The target is a cupin type-2 domain-containing protein from Mycobacterium.

Target sequence: MFVSNAREAEPFVAADLSEIRLLVDRATMGIASVSLAHATVAAGAETMWHRLDDTDEIYFVLSGRGLISVGDESRMVGRGDTVWIPAGTPQKIQNVGPGPLAFLCACGPAYVPECDQRVVP

Starting minibinder sequence: SLEVLKGLSEENLRLLFESFDYLKRAKKASPEEREKLKKEFLAFLKENGIEDEEDLKEMIAMLDKFAEGPASEERAIIFLASVYQDR

In silico complex, binder last:
Amino acid sequence: MFVSNAREAEPFVAADLSEIRLLVDRATMGIASVSLAHATVAAGAETMWHRLDDTDEIYFVLSGRGLISVGDESRMVGRGDTVWIPAGTPQKIQNVGPGPLAFLCACGPAYVPECDQRVVP
Amino acid sequence: SLEVLKGLSEENLRLLFESFDYLKRAKKASPEEREKLKKEFLAFLKENGIEDEEDLKEMIAMLDKFAEGPASEERAIIFLASVYQDR
Repeated sequence: MFVSNAREAEPFVAADLSEIRLLVDRATMGIASVSLAHATVAAGAETMWHRLDDTDEIYFVLSGRGLISVGDESRMVGRGDTVWIPAGTPQKIQNVGPGPLAFLCACGPAYVPECDQRVVP
Repeated sequence: SLEVLKGLSEENLRLLFESFDYLKRAKKASPEEREKLKKEFLAFLKENGIEDEEDLKEMIAMLDKFAEGPASEERAIIFLASVYQDR
């Protein structure tokens, strides 16, 4: 059994400019099938357009409000919403709320930095 | 782009623009007047069915953010649409 806490994870800035905390990842636990991270986007900020090659991604919104774009589709999301982003599909999320936008990111297969590509849509 | 407004009912659009009017009035207000506007805005929100405490906190926080600085009108309108779309 493994237990981690987002409060204890060291944050870093990902390629899409979100702030990331790794919760379950391949480098630490050797898990290849799935990963989980906690992401934040500051008020007034947005991620860069990017795609994850060869891995599906699921967002689960914890707090705040965003405008998510997946391919050519866009939708407003908030606390409790779940978004599936198919592998290789361009994505972007904009924080439209007054405070931090926080969400979980699950990937299957597990996220690796090499799959994360900045794109121009 | 304000395409996010297309999915809102006429009543929810009215509430959205009334809410935006509160934000604009707060931006032009003194600190003392802004505190009064927040209380009025809170009452308006509750009277019109916004009862979730976290949503109310976010609406007041957006009023402050918009009044204090560089939050764009477009971003504020998208936020308001997000709140009223969930009704």

All structures and effects on binding described here are computed predictions, not laboratory measurements.

What happens when S30T adds a methyl group to a serine in one of the binder's loops? Predicted affinity stays about level. Neither serine nor threonine makes lasting contact with the target here, so the starting design remains the reference, the best design so far, on which each step is built and against which it is judged.

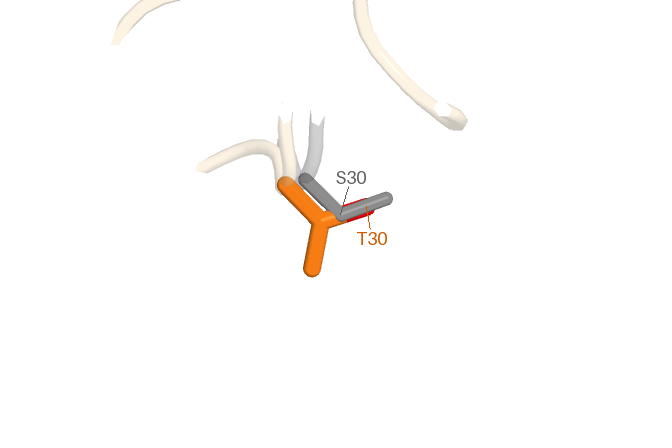
S30T, with the old side chain in gray and the new in orange; target residues, blue in close-ups, are too distant to appear here. Dashes in these pictures mark polar contacts in a single prediction; the discussion ignores those that don't recur across predictions.

Does a hydroxyl on an aromatic ring matter, as with F79Y in helix 5? Predicted affinity hardly moves, and the reference stands. Tyrosine, like phenylalanine, lies against the target's Arg65, Val96, Gly97 and Pro98, which suggests that the shared ring does the work. Some contacts shift elsewhere, and the binder's Ser82 loses its side-chain hydrogen bond to target Arg65, at no apparent net cost.

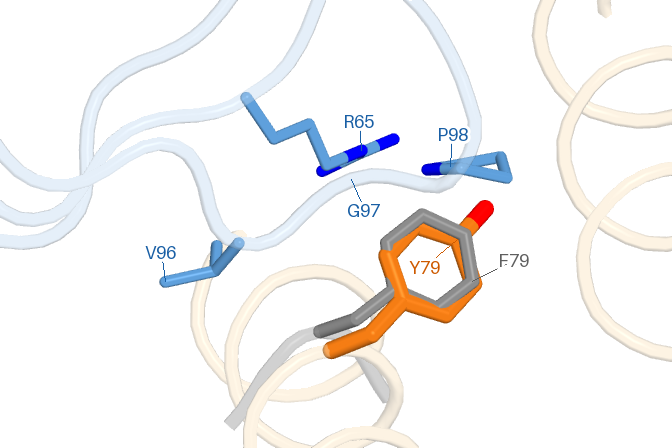
F79Y beside the target's Arg65, Val96, Gly97 and Pro98.

What about a serine in the same place, F79S? Predicted affinity falls sharply, and the binder can no longer be placed reliably on the target. Phenylalanine offers a broad nonpolar face to the target's Arg65 and its Val96 to Pro98 loop, a surface that a small polar side chain probably cannot cover. The binder keeps Phe79.

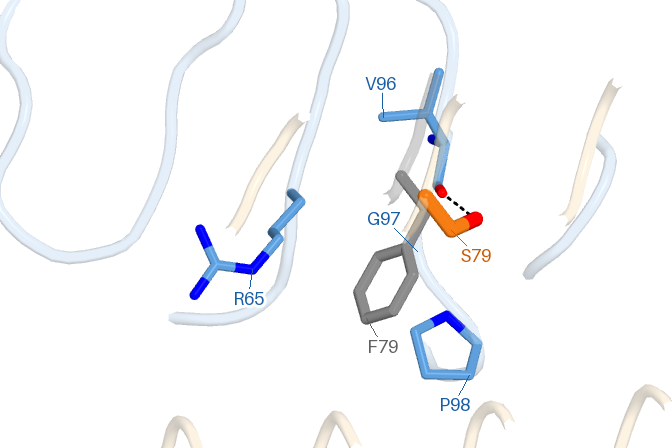
F79S shown with target residues Arg65, Val96, Gly97 and Pro98.

How does helix 4 respond to M62L, one hydrophobic residue for another? Predicted affinity falls, so methionine stays. The binder's Met62 touches both Gly97 and Pro98 of the target, whereas leucine reaches only Pro98. The binder's Lys65 gains a hydrogen bond to that proline's backbone, but its Glu58 loses a salt bridge to target Arg65, and its Ala81 and Gln85 leave target Met76. A flexible, unbranched chain may follow this target loop more closely.

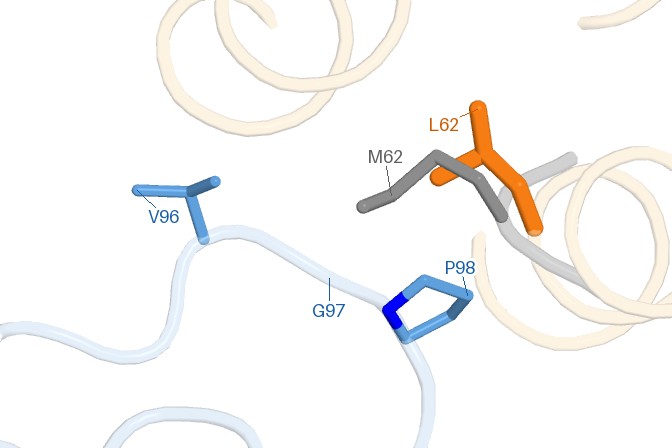
M62L next to the target's Val96, Gly97 and Pro98.

Suppose E54I replaces an acid in helix 4 with a branched hydrocarbon: which way does the prediction go? Predicted affinity rises, and this design becomes the reference. Both residues rest against the target's Arg79, and the glutamate, despite its charge, forms no salt bridge with it. Arginine has a nonpolar stem beneath its charged tip, and isoleucine plausibly suits this kind of contact better, with less cost for shedding water.

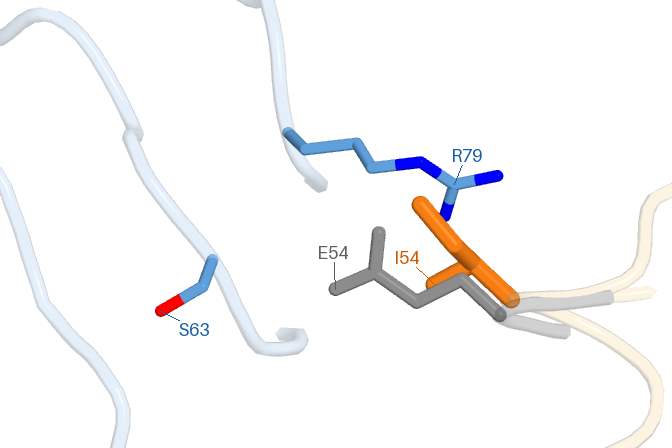
E54I with the target's Ser63 and Arg79.

With Ile54 now in the binder, what does an aromatic ring do in M62F? It makes predicted affinity fall, and the mutation is dropped. Like leucine, phenylalanine keeps the target's Pro98 but loses Gly97. In helix 5, the binder's Ala81 parts from target Met76, and Ser82 gives up its side-chain hydrogen bond to target Arg65. Extra nonpolar bulk seems no substitute for methionine's shape.

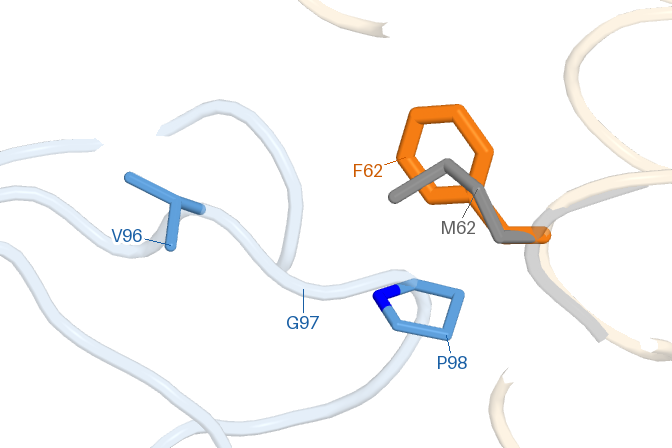
M62F alongside target residues Val96, Gly97 and Pro98.

Does moving a single branch make a difference, as I78L does in helix 5? It does: predicted affinity rises, and Leu78 joins Ile54 in the reference. Leucine meets the same target residues as isoleucine, Met76 and Val96. Meanwhile the binder's Phe79 loses touch with target Val96 and Gly97, and its Ala81 with Met76, so the contacts do not explain the gain. Leucine's greater preference for helices is one possible contribution.

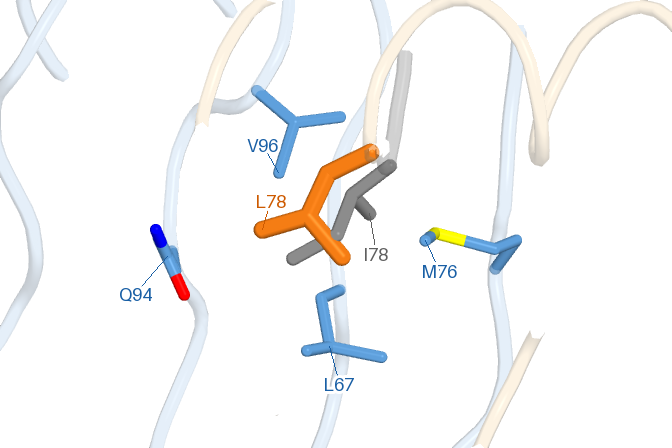
I78L among the target's Leu67, Met76, Gln94 and Val96.

And if M62I puts a branch right next to the backbone of helix 4? The fall in predicted affinity is large, and the reference keeps Met62. Isoleucine also holds the target's Pro98 without reaching Gly97, and although the binder's Phe79 regains target Val96 and Gly97, that does not compensate. The lost reach is common to all the replacements here, while the steeper fall may reflect how awkwardly such branching sits in a helix.

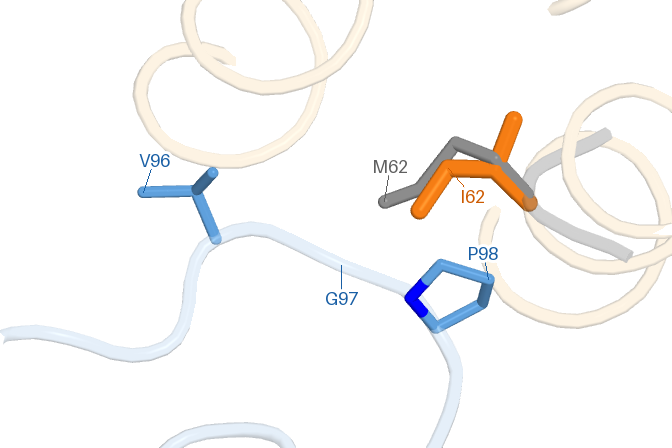
M62I near Val96, Gly97 and Pro98 of the target.

What does the same side chain do in helix 3, through L45I? Predicted affinity is essentially unchanged, and the mutation is not kept. Neither isomer has a stable contact with the target, and the binder's fold appears to accommodate either.

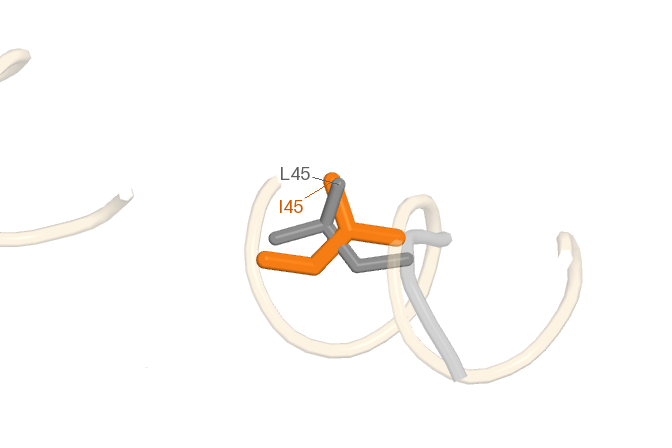
L45I, with no target residue near enough to draw.

What follows when R75N exchanges a long, charged side chain in helix 5 for a short amide? Predicted affinity holds about steady, leaving the reference as it is. The binder's Arg75 lies against the target's Gly44 and Val96 and donates a hydrogen bond to the backbone of Gly97, while asparagine only grazes Gly44, Gln94 and Val96. Perhaps those arginine contacts return little more than it costs to immobilize so flexible a residue.

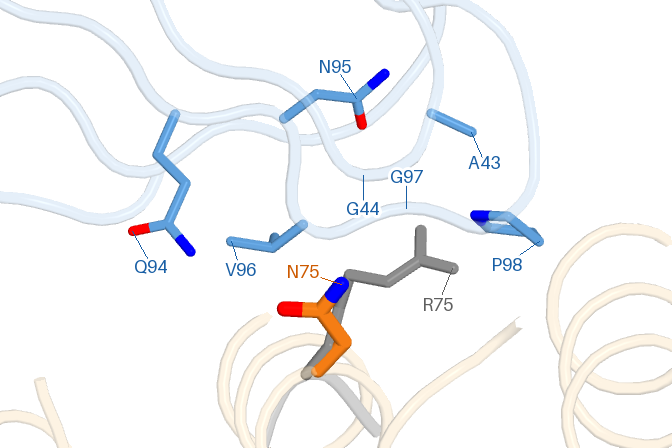
R75N with the target's Ala43, Gly44 and the stretch from Gln94 to Pro98.

How does the design fare when E58A trims a glutamate in helix 4 to a methyl group? Predicted affinity falls, and the binder retains Glu58. Its salt bridge with the target's Arg65 gives way to a nonpolar contact with Pro98, and the binder's Ser82 also loses its side-chain hydrogen bond to that arginine. A reasonable inference is that negative charge in this neighborhood helps organize the polar contacts around target Arg65.

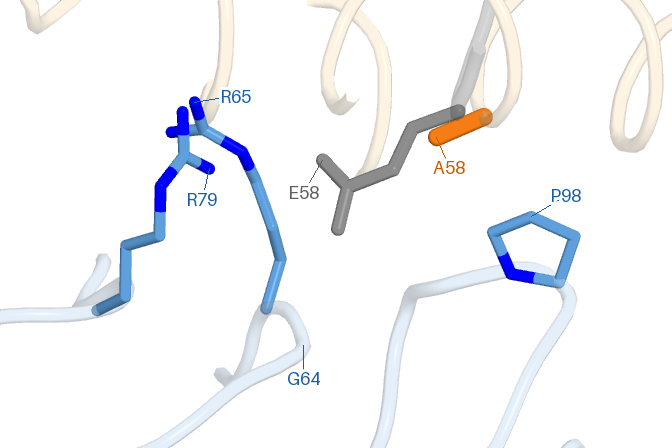
E58A beside target residues Gly64, Arg65, Arg79 and Pro98.

What does a much larger hydrophobic residue, I54W, bring to helix 4? Here predicted affinity falls, so isoleucine is retained. Tryptophan still leans on the target's Arg79, but the binder's Asp55 loses its salt bridge to that residue, and the side-chain hydrogen bond from binder Ser82 to target Arg65 disappears. The bulky ring may disturb polar pairings that a compact isoleucine leaves intact.

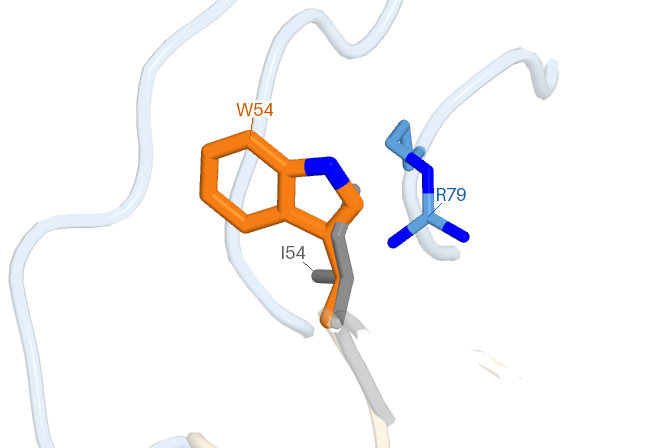
I54W and the target's Arg79.

Now consider an added negative charge in helix 5: what does V83E do? Predicted affinity is much the same, and valine stays in the reference. Valine's nonpolar contact with the target's Arg65 becomes a salt bridge, but the neighboring binder residue, Ser82, loses its backbone hydrogen bond to that arginine. Gain and loss may cancel, particularly as other binder acids already pair with it.

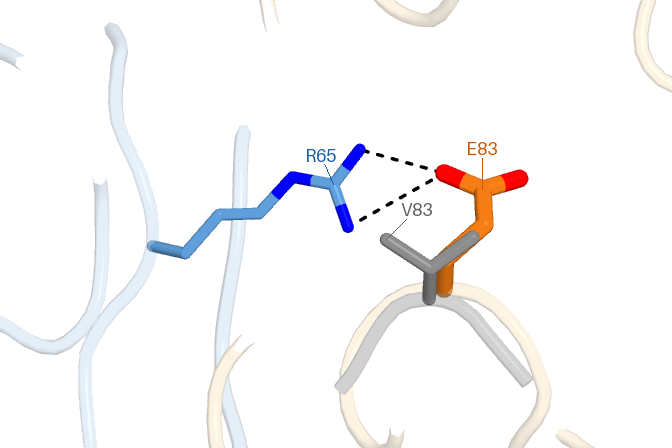
V83E and the target's Arg65.

Where does F79N, an amide in place of the ring in helix 5, take the design? Predicted affinity falls steeply, no dependable bound arrangement emerges, and the mutation is discarded. In the reference, the binder's Phe79 sits against the target's Arg65 and Pro98. Since asparagine behaves like serine while tyrosine is tolerated, this site appears to need a large, flat side chain.

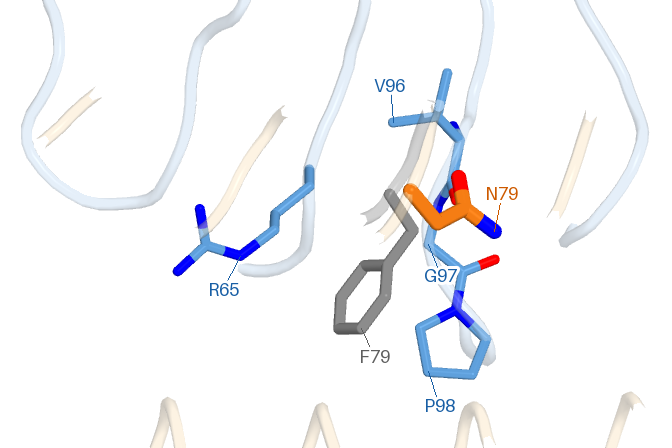
F79N overlaid on the earlier design's pose, with the target's Arg65, Val96, Gly97 and Pro98.

What comes of shortening a leucine in helix 2 with L16A? Predicted affinity rises, and Ala16 is carried into the reference with Ile54 and Leu78. Neither residue makes sustained contact with the target, so the effect is presumably indirect, perhaps a resettling of the helices. The binder's Val4 now meets target Leu67, its Arg75 forms a salt bridge with target Glu46, and its Phe79 recovers target Val96. In exchange, binder Arg75 leaves Val96, and binder Leu78 and Gln85 leave target Met76. Which shift matters is unclear.

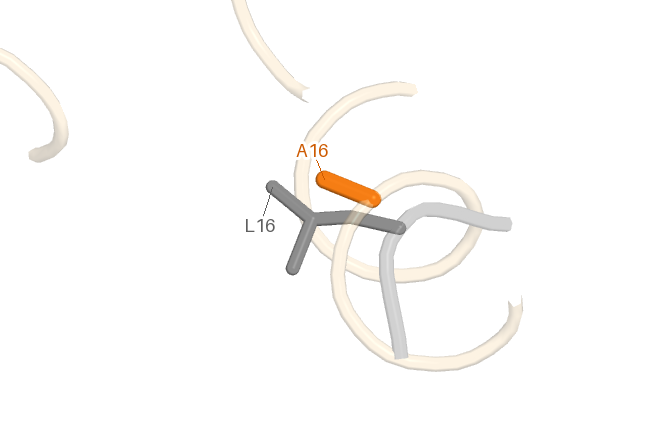
L16A, with no target residue within drawing range.

What if G7Q gives a glycine in helix 1 a polar side chain? This step leaves predicted affinity about where it is, and the reference keeps glycine. Glutamine makes a hydrogen bond to the backbone of the target's Ser74, where glycine has no regular contact. Such a bond may simply replace one that each partner would otherwise make with water.

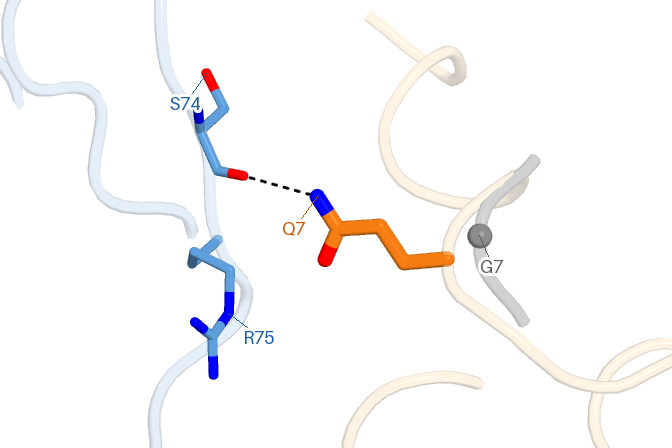
G7Q near the target's Ser74 and Arg75.

How does a large aromatic group compare with the acid in helix 4, in E58W? Predicted affinity falls, and the mutation is set aside. Tryptophan spreads over the target's Gly64, Pro98 and Gly99, but the salt bridge to target Arg65 goes, as does the side-chain hydrogen bond from binder Ser82. As with alanine, new nonpolar contact does not seem to repay the loss of the acid.

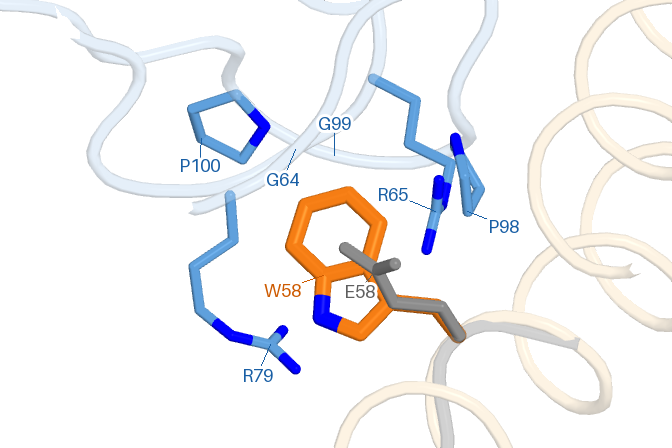
E58W with the target's Gly64, Arg65, Arg79, Pro98, Gly99 and Pro100.

And what of E58D, which shortens that side chain by one carbon? Predicted affinity shows no clear change, so Glu58 remains in the binder. Aspartate touches the target's Pro98 and also lacks the salt bridge to Arg65, yet it keeps the charge, and binder Ser82 keeps its hydrogen bond. Taken with alanine and tryptophan, this suggests that a nearby negative charge matters more than that particular salt bridge.

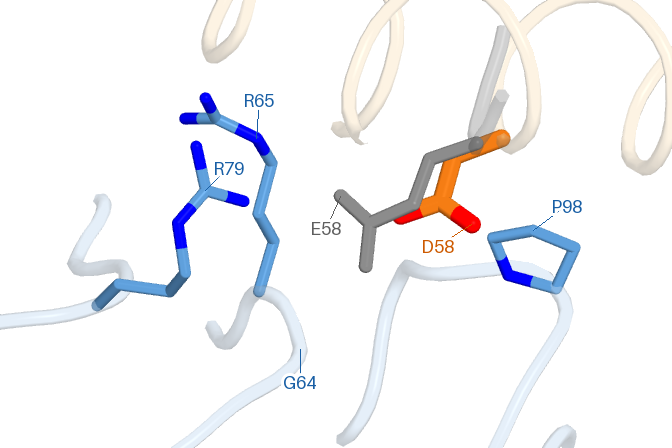
E58D among target residues Gly64, Arg65, Arg79 and Pro98.

The best design overall carries L16A, E54I and I78L. Its predicted affinity is far above that of the start, and its interface is modelled with confidence.

Final sequence: SLEVLKGLSEENLRLAFESFDYLKRAKKASPEEREKLKKEFLAFLKENGIEDEIDLKEMIAMLDKFAEGPASEERAILFLASVYQDR

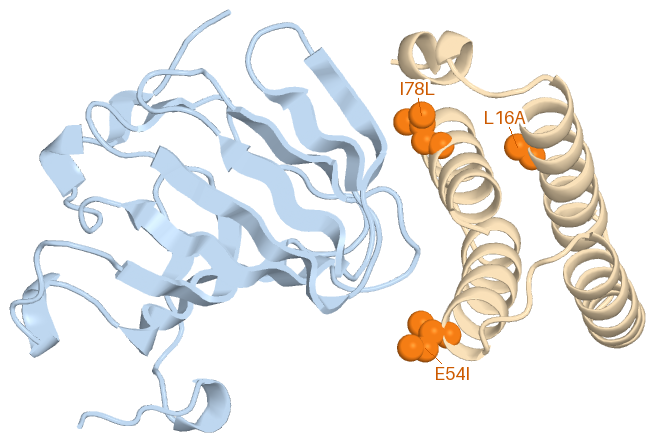
The final complex, with the target in pale blue, the binder in pale orange and the side chains from L16A, E54I and I78L as orange spheres.

So what does this target want from a binder? The predictions favor nonpolar cover for its Val96 to Pro98 loop, supplied by helices 4 and 5: an aromatic ring at binder position 79, a flexible methionine at 62 and leucine rather than isoleucine at 78. Around the target's Arg65, they favor an acid at binder position 58, in a setting that includes salt bridges from the binder's Asp55 and Asp86 and hydrogen bonds from its Ser82, though no step tests those residues directly. At the target's Arg79, they favor a compact hydrophobic residue at binder position 54, flanked by the salt bridges of Asp52 and Asp55. Away from the interface, alanine is preferred to leucine at binder position 16.

On the binder, the predictions argue against small polar residues at 79, branched or aromatic ones at 62, tryptophan at 54 and loss of the charge at 58. An added hydrogen bond at 7 or salt bridge at 83 brings no clear predicted benefit, so a new contact is best judged together with what it displaces.